Our target was a DUF1508 domain-containing protein from Cytophagales, with this sequence: MGKFKVFKSTVNQQYFFRFNASNGEQILSSEMYTTKQNCYNGIAAVKSRAPYDSAYLRIDNPLDYRFNMISTNYQVIARSSEGYTTKVNRENAIGVVKNEAPTAPIEDLS

Our starting binder was this antibody Fv: VH: QVQLVQSGAEVKKPGSSVKVSCKVSGGTFNKYPINWVRQAPGQGLEWMGRIVPALGAANYAQKFQGRVTITADESTSTAYMELSSLRSEDTAVYYCAREKKRNSLGIWGQGTMVTVSS VL: DIQMTQSPSSLSASVGDRVTITCQASQDVHFEVNWYQHKPGKAPNLLISDAYFPETGVPSRFSGSGSGTHFTFTISSLQPEDIATYYCQHRGYGLSTTFGQGTKLEIK

Modelled complex:
């Protein structure tokens, strides 16, 4: 089962989340949020958008294939946690988000 | 337990080449890229390049383009870095490192001292 | 290439002090900054990945923060064994990665 994890930075008191696949691989990283509620709203946005291919903006560079998740109004709601070496690996990661994120539990580590 | 073991120290003349090896044991060689990082005396860490062994694809820092070649031999689980046209400022400790994530260097070799002197 | 400007270049502090090192990226790298410790005679050691996350076995006094272009690394209570040079590194957009120039940390 994939998992969202919520963190709080002790330096600036802001919140962020990560999405990990069931195999533990970190796939998504959020922006910083000033409130925990906004961080949870960001997770809800990822969950609702995850099944739709239109939610994934693909960024292609040689040996560095990335994606951003976007809302229906084109706001970035999460980014791939790294650059993938191949398009296939990036598309596999997107597939995992599509399949696992909608039902993933939240572990609040803040 | 993954270990990276590098070849021994070398003394080279200016204008020559050096080829440093990095043997990976205790893990899957092809799954994780191998990076090369050097440190000249009194200087900081300097990334040289990386290889994706499964693809045979290497990329290099702009500073070393044309002088560095990074290769991998799957049959021996060994990566190589060759630096040509050596100069005295190439005197440094050369490290190989295995990625955990893209360019996140979690496991390091012991380092190889290369001395370039006339 | 993305440049990493690290500050300060050297630092002297007493045991028990709070130490802060900063790193500025020349463009947005999101969370993709790592911190390394390099002790004399040893290979570099990855301490903090992706700005915030200590590697397994890293003492709790080591922490990191930041996103975008500005990053900090903190030792909350300096210990004698923390004598080292510390480096930030962006994990790279495109084909390369870059280390900061390093911060040499000494104990008074």
């Amino acid at each position: 089962m994939g998992k969202f994890k919520v963190f709080k930075s002790t330096v600036n008191q802001q919140y962020f989340f990560r999405f990990n696949a069931s195999n533990g691989e970190q796939i998504l990283s959020s922006e910083m949020y000033t409130t925990k509620q906004n961080c949870y709203n960001g997770i809800a946005a990822v969950k609702s958008r995850a099944p739709y291919d239109s939610a994934y903006l693909r960024i292609d560079n040689p040996l560095d294939y990335r994606f951003n998740m976007i809302s229906t109004n084109y706001q970035v709601i999460a980014r791939s946690s790294e650059g993938y070496t191949t398009k296939v690996n990036r598309e596999n990661a997107i597939g995992v988000v599509k399949n696992e994120a909608p039902t993933a539990p939240i572990e609040d580590l803040s | 337990q993954v270990q990276l073991v590098q070849s021994g120290a070398e003394v080279k003349k200016p204008g020559s080449s050096v080829k440093v090896s990095c043997k990976v044991s205790g893990g899957t060689f092809n799954k994780y890229p191998i990076n090369w990082v050097r440190q000249a005396p009194g200087q900081g860490l300097e990334w040289m390049g990386r290889i994706v062994p499964a693809l045979g694809a290497a990329n290099y820092a702009q500073k070393f383009q044309g002088r560095v070649t990074i290769t991998a031999d799957e049959s021996t689980s060994t990566a190589y870095m060759e630096l040509s046209s050596l100069r005295s400022e190439d005197t440094a400790v050369y490290y190989c490192a295995r990625e955990k994530k893209r360019n996140s260097l979690g496991i390091w070799g012991q380092g190889t001292m290369v001395t370039v002197s006339s | 290439d993305i440049q990493m400007t690290q500050s300060p270049s050297s630092l002297s502090a007493s045991v028990g002090d709070r130490v802060t090192i900063t790193c500025q990226a020349s463009q947005d790298v999101h969370f993709e900054v790592n911190w390394y410790q390099h002790k004399p005679g040893k290979a570099p050691n990855l301490l903090i990945s992706d700005a915030y996350f200590p590697e397994t076995g890293v003492p709790s006094r080591f922490s990191g923060s930041g996103s975008g272009t500005h990053f900090t690394f903190t030792i909350s209570s300096l210990q004698p064994e923390d004598i080292a040079t510390y480096y930030c590194q962006h994990r790279g957009y495109g084909l390369s990665t870059t280390f900061g120039q390093g911060t040499k940390l000494e104990i008074k």

The site spanned strands and loops of the target. One part held the aromatic rings of F7 and F16, together with R18. The other was more polar, taking in D64, R66 and the stretch from R79 to T86, with hydrophobic L63 alongside.

I'll mark the antibody's residues HC or LC, for heavy or light chain, and number them sequentially along each chain. Every mutant was made from, and compared with, the best design so far, which I'll call the template. All the structures and binding changes were computed predictions, and none was observed in an experiment.

The LC G92F mutation was predicted to leave affinity for the target about where it was. In the third LC loop, the glycine made a backbone hydrogen bond to target R66. Phenylalanine kept that bond and laid its ring against target D64. Elsewhere, HC V52 reached target L63 and HC N103 bonded to the backbone of target G83, while HC R102 gave up its bond to the target's L63 backbone, its packing against D64 and its closeness to R66. The gains and losses may have cancelled, and the template stayed as it was.

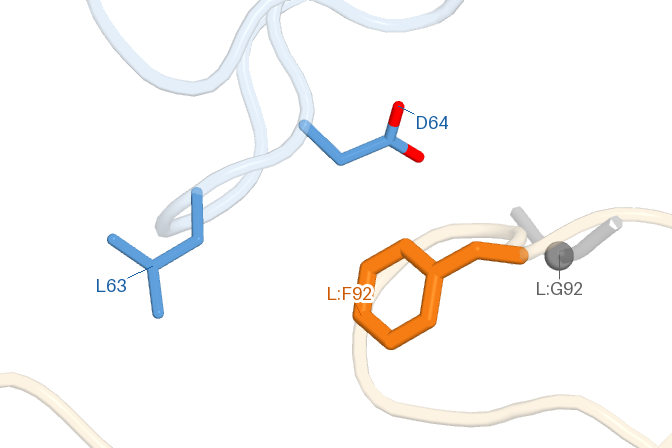
Here is LC G92F, with the old side chain in gray, the new one in orange, and target L63 and D64 in blue. The close-ups each come from a single predicted structure, whose polar contacts are dashed; a bond that most other predictions lack is treated as absent in the text.

The LC F53M mutant was, by prediction, a far worse binder than the template. The phenylalanine, in the second LC loop, had rested against target F7 and R18, and with methionine the antibody could no longer be placed reliably on the target. A flat ring suits both an aromatic neighbour and the face of an arginine, so a flexible chain was probably a poor substitute.

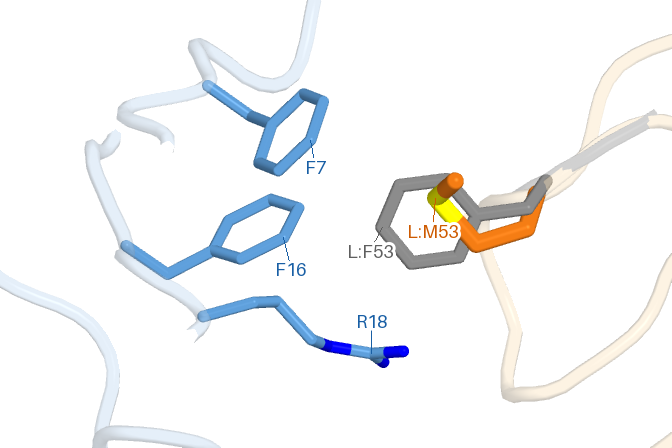
LC F53M is laid onto the earlier design's pose, beside target F7, F16 and R18.

The modelled interaction between the target and the HC P33N mutant suffered badly. This proline, in the first HC loop, had no steady contact with the target, yet asparagine left no dependable binding arrangement. The contacts didn't explain that, though proline's rigidity may have helped shape the loop.

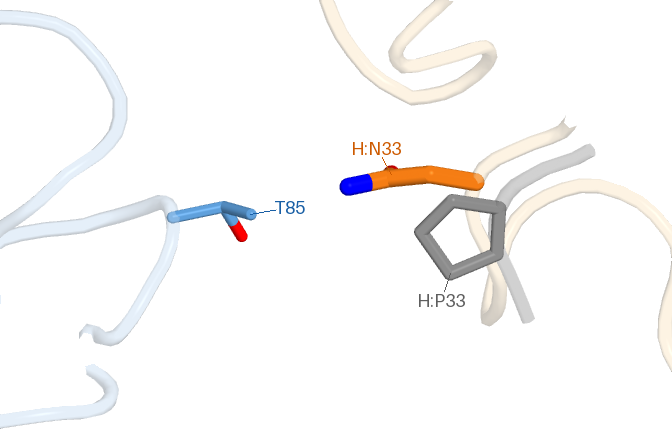
HC P33N is shown with target T85.

The LC F31M mutation greatly boosted predicted affinity. In the first LC loop, phenylalanine had touched target F16, S29 and M32, whereas methionine kept only F16. Meanwhile LC Y52 gained packing against target F7 and a hydrogen bond to the backbone of target K8, and LC L95 lost touch with target L63. My reading is that a slimmer, more adaptable side chain let the neighbouring loop settle onto the target's aromatic patch. This mutant became the template.

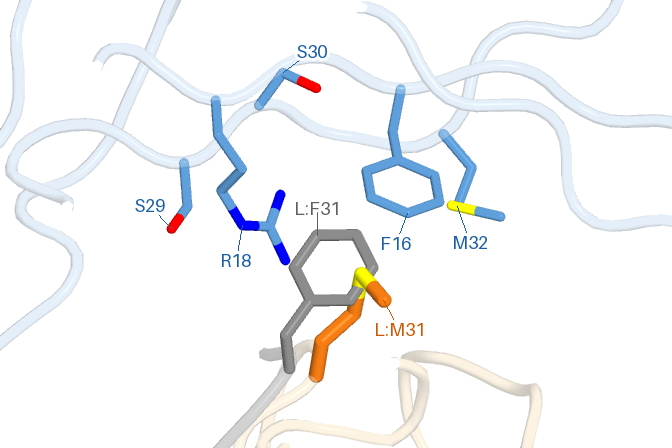
LC F31M appears among target F16, R18, S29, S30 and M32.

The LC F53E mutant was computed to be a much poorer binder than this new template. Here the phenylalanine lay against target F7, F16 and R18, and glutamate gave no trustworthy complex. You might expect an acid to pair with the arginine, but any such attraction apparently couldn't replace the ring's packing.

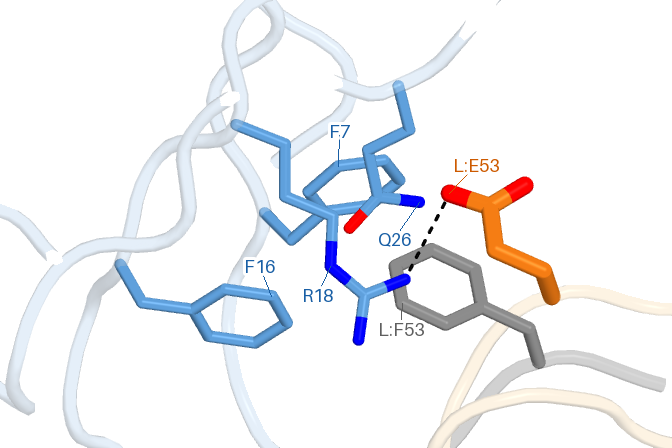
This view shows LC F53E with target F7, F16, R18 and Q26.

With LC F53Y, the predicted interaction suffered severely. The contacts with target F7, F16 and R18 gave way to an uncertain placement, although tyrosine adds only a hydroxyl. So being aromatic wasn't sufficient. Perhaps the ring's tip had no room to spare, or no partner for a polar group.

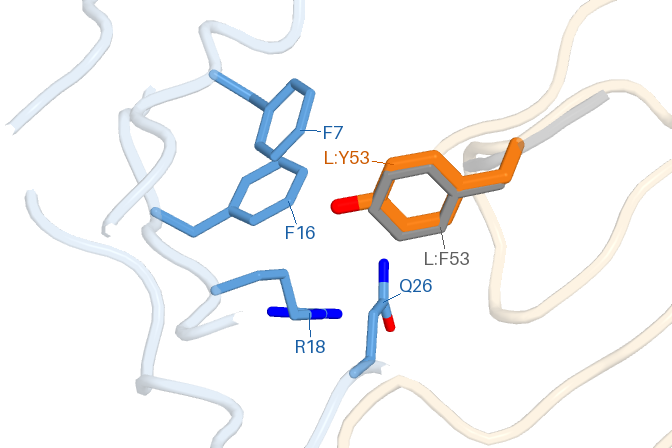
LC F53Y is superimposed on the earlier design's pose, with target F7, F16, R18 and Q26.

The LC Y52E mutation sharply compromised predicted affinity. This tyrosine, also in the second LC loop, had leaned on target F7 and F16 and hydrogen-bonded to the backbone of target K8. With glutamate, no convincing complex emerged. A charged group that prefers water was presumably ill suited to covering those hydrophobic rings.

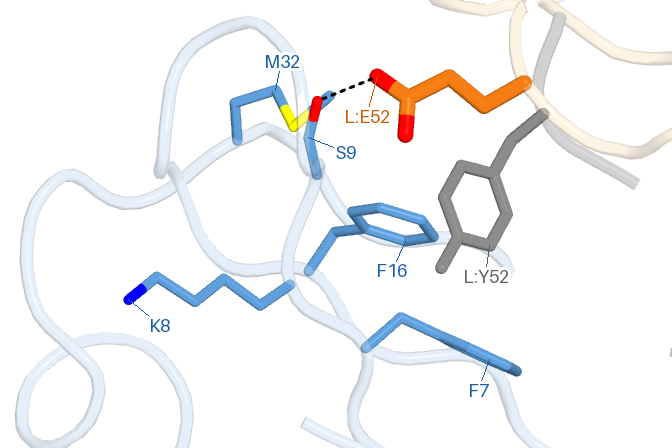
Target F7, K8, S9, F16 and M32 are drawn around LC Y52E.

The LC Y93K mutant came out as a worse predicted binder than the template. The tyrosine, in the third LC loop, had lain against target R66, while lysine only grazed target D64. The swap seemed to trade useful packing for a positive charge, which would be unwelcome beside arginine and formed no salt bridge with the aspartate.

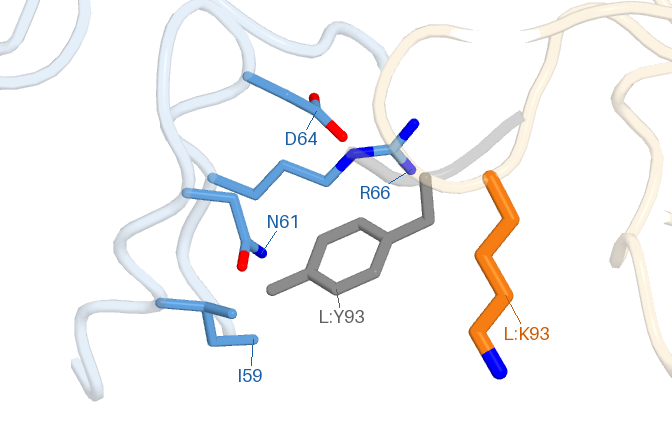
LC Y93K is seen with target I59, N61, D64 and R66.

The computed interaction with the LC F53Q mutant suffered greatly. Where phenylalanine had fitted against target F7, F16 and R18, glutamine left the binding mode unresolved. Since glutamine is neutral, charge alone was unlikely to explain the glutamate result. Together, the swaps here pointed to a need for phenylalanine's particular shape and nonpolar surface.

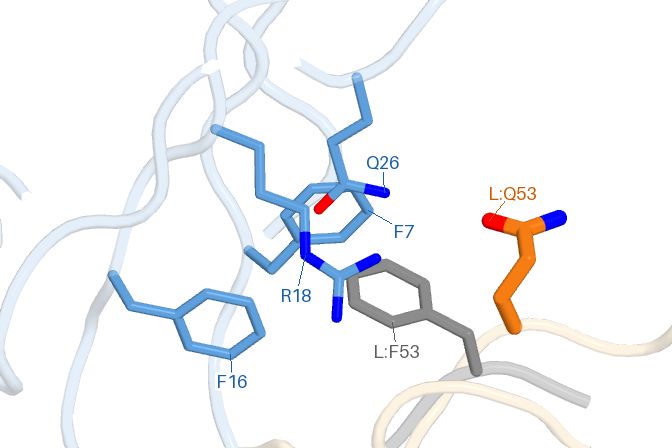
Here is LC F53Q beside target F7, F16, R18 and Q26.

The HC R102Q mutation left predicted affinity essentially intact. In the third HC loop, arginine had packed and formed a salt bridge with target D64, bonded to the backbone of target L63, and used its own backbone to bond to target E82. It also sat near the like charge of target R66. Glutamine kept the E82 bond, hydrogen-bonded to the target's D64, R66 and G83 backbone, and nestled against G83. HC K101 and LC L95 also regained contact with target E82 and L63, respectively. New bonds and less repulsion plausibly offset the lost salt bridge, and the template was unchanged.

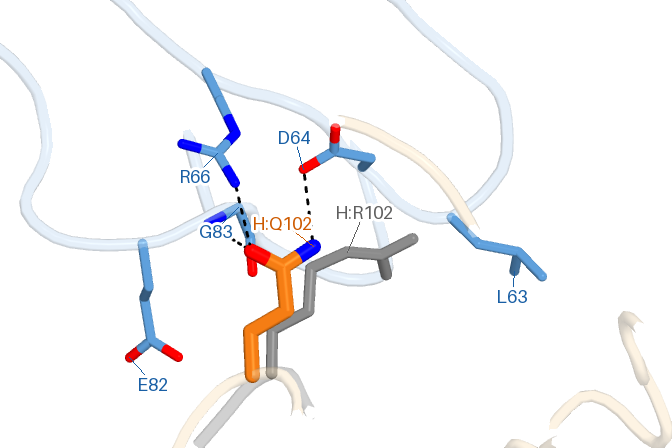
HC R102Q is shown with target L63, D64, R66, E82 and G83.

The LC R91L mutant was expected to bind less well than the template. This arginine, in the third LC loop, had a hydrogen bond to the backbone of target S81 and a salt bridge with target E82. Leucine can make neither and found no lasting contact, which likely accounted for the decline. There were also shifts elsewhere: LC D50 gained a salt bridge with target R18, and HC R102 drew back from target L63, D64 and R66.

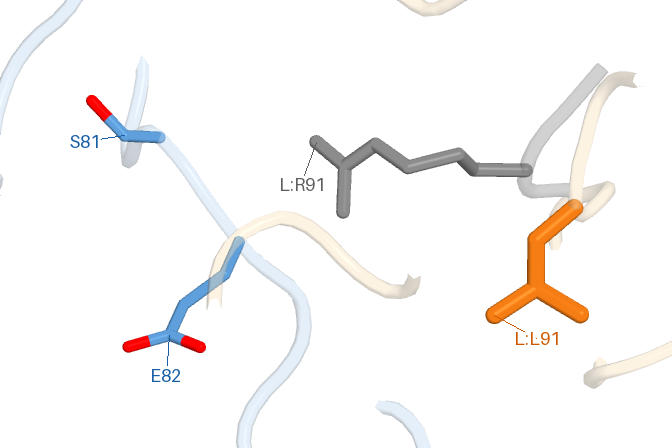
LC R91L appears next to target S81 and E82.

For HC R102L, the modelled interaction suffered heavily. Arginine's polar links to target L63, D64 and E82 gave way to a complex too uncertain to interpret. Glutamine had shown that the charge was dispensable, so the likelier trouble was a branched, greasy side chain in polar surroundings.

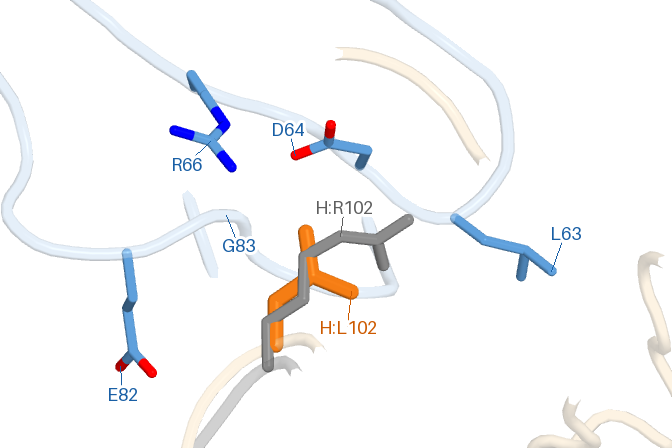
Target L63, D64, R66, E82 and G83 are drawn around HC R102L.

The HC R102S mutation had little effect on computed affinity. Serine lost arginine's contacts with target L63 and D64, along with the repulsion from target R66. It kept the backbone bond to target E82, and it touched target G83 and bonded to its backbone. A small polar residue apparently sufficed, but the swap wasn't carried forward.

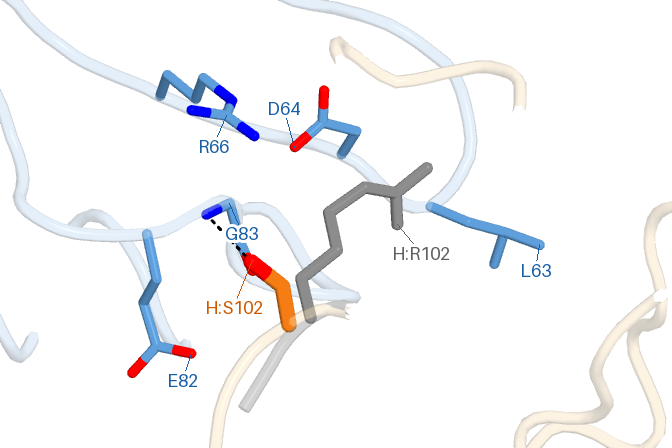
This view shows HC R102S with target L63, D64, R66, E82 and G83.

The LC H30D mutant was predicted to be a far weaker binder than the template. The histidine, in the first LC loop, had rested on target R79, and aspartate yielded no credible bound structure. An opposite charge looked attractive on paper, but the ring's broad contact with the arginine may have mattered more.

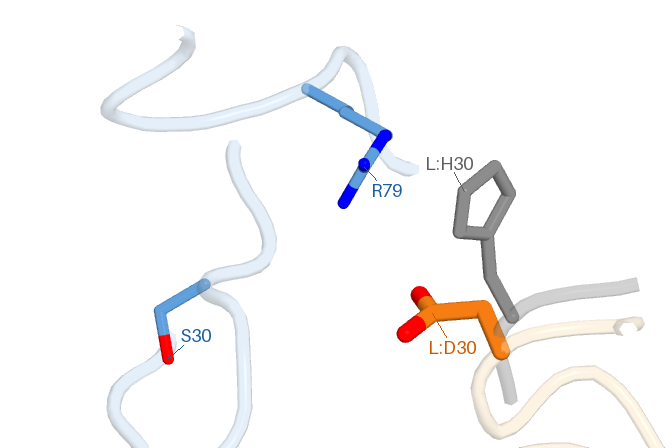
LC H30D is seen beside target S30 and R79.

When LC G92F was made on the template carrying LC F31M, the predicted interaction benefited. As before, phenylalanine kept glycine's backbone bond to target R66 and added packing against target D64. HC N103 again bonded to the backbone of target G83, and HC R102 drew back from target L63, D64 and R66. This time, though, LC H30 also gained a hydrogen bond to target R79, and LC D50 a salt bridge with target R18. Those additions may explain why a previously neutral swap now helped, and the mutant became the template.

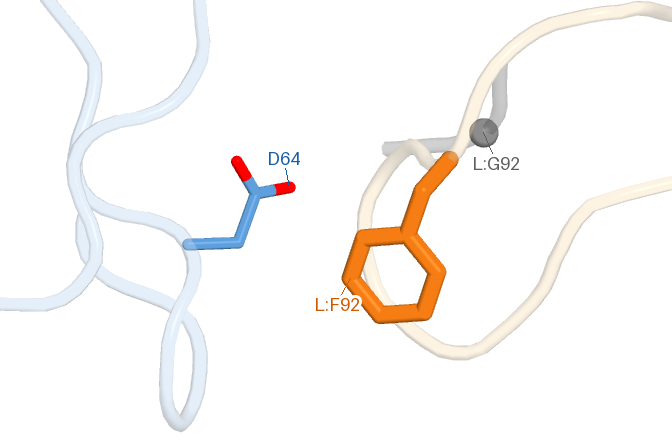
LC G92F is shown with target D64.

That made LC F31M + LC G92F the best design overall, with a confidently modelled interface and far better predicted binding than the start.

Here is its sequence: VH: QVQLVQSGAEVKKPGSSVKVSCKVSGGTFNKYPINWVRQAPGQGLEWMGRIVPALGAANYAQKFQGRVTITADESTSTAYMELSSLRSEDTAVYYCAREKKRNSLGIWGQGTMVTVSS VL: DIQMTQSPSSLSASVGDRVTITCQASQDVHMEVNWYQHKPGKAPNLLISDAYFPETGVPSRFSGSGSGTHFTFTISSLQPEDIATYYCQHRFYGLSTTFGQGTKLEIK

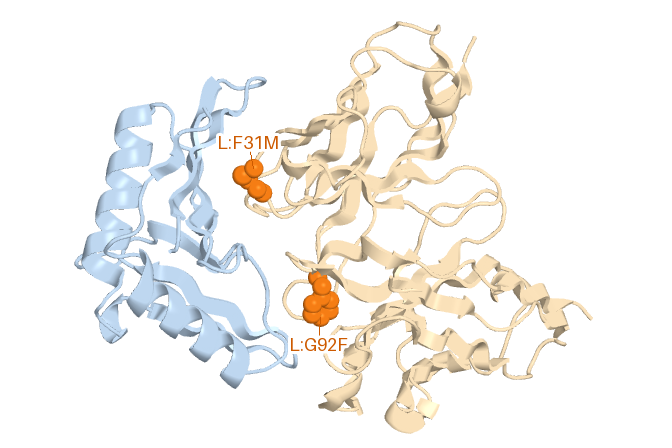
In the whole final complex, the target is pale blue, the binder pale orange, and the side chains that differ from the start are orange spheres.

So what did this target want from a binder? The predictions favored rings over its F7, F16 and R18 patch: tyrosine at LC 52 and, most specifically, phenylalanine at LC 53, with flexible methionine nearby at LC 31. They also favored rings against its other arginines, LC H30 on target R79 and LC Y93 on target R66. Phenylalanine at LC 92, against target D64, helped once LC M31 was present.

On the polar side, they favored arginine at LC 91, near target S81 and E82, and a polar residue at HC 102, where arginine, glutamine and serine did about equally well. Proline was worth keeping at HC 33, which touched target T85 in the final complex. What the predictions argued against was putting leucine into those polar positions, altering LC F53 even modestly, or trading an interface ring for a charge, even with an opposite charge close by.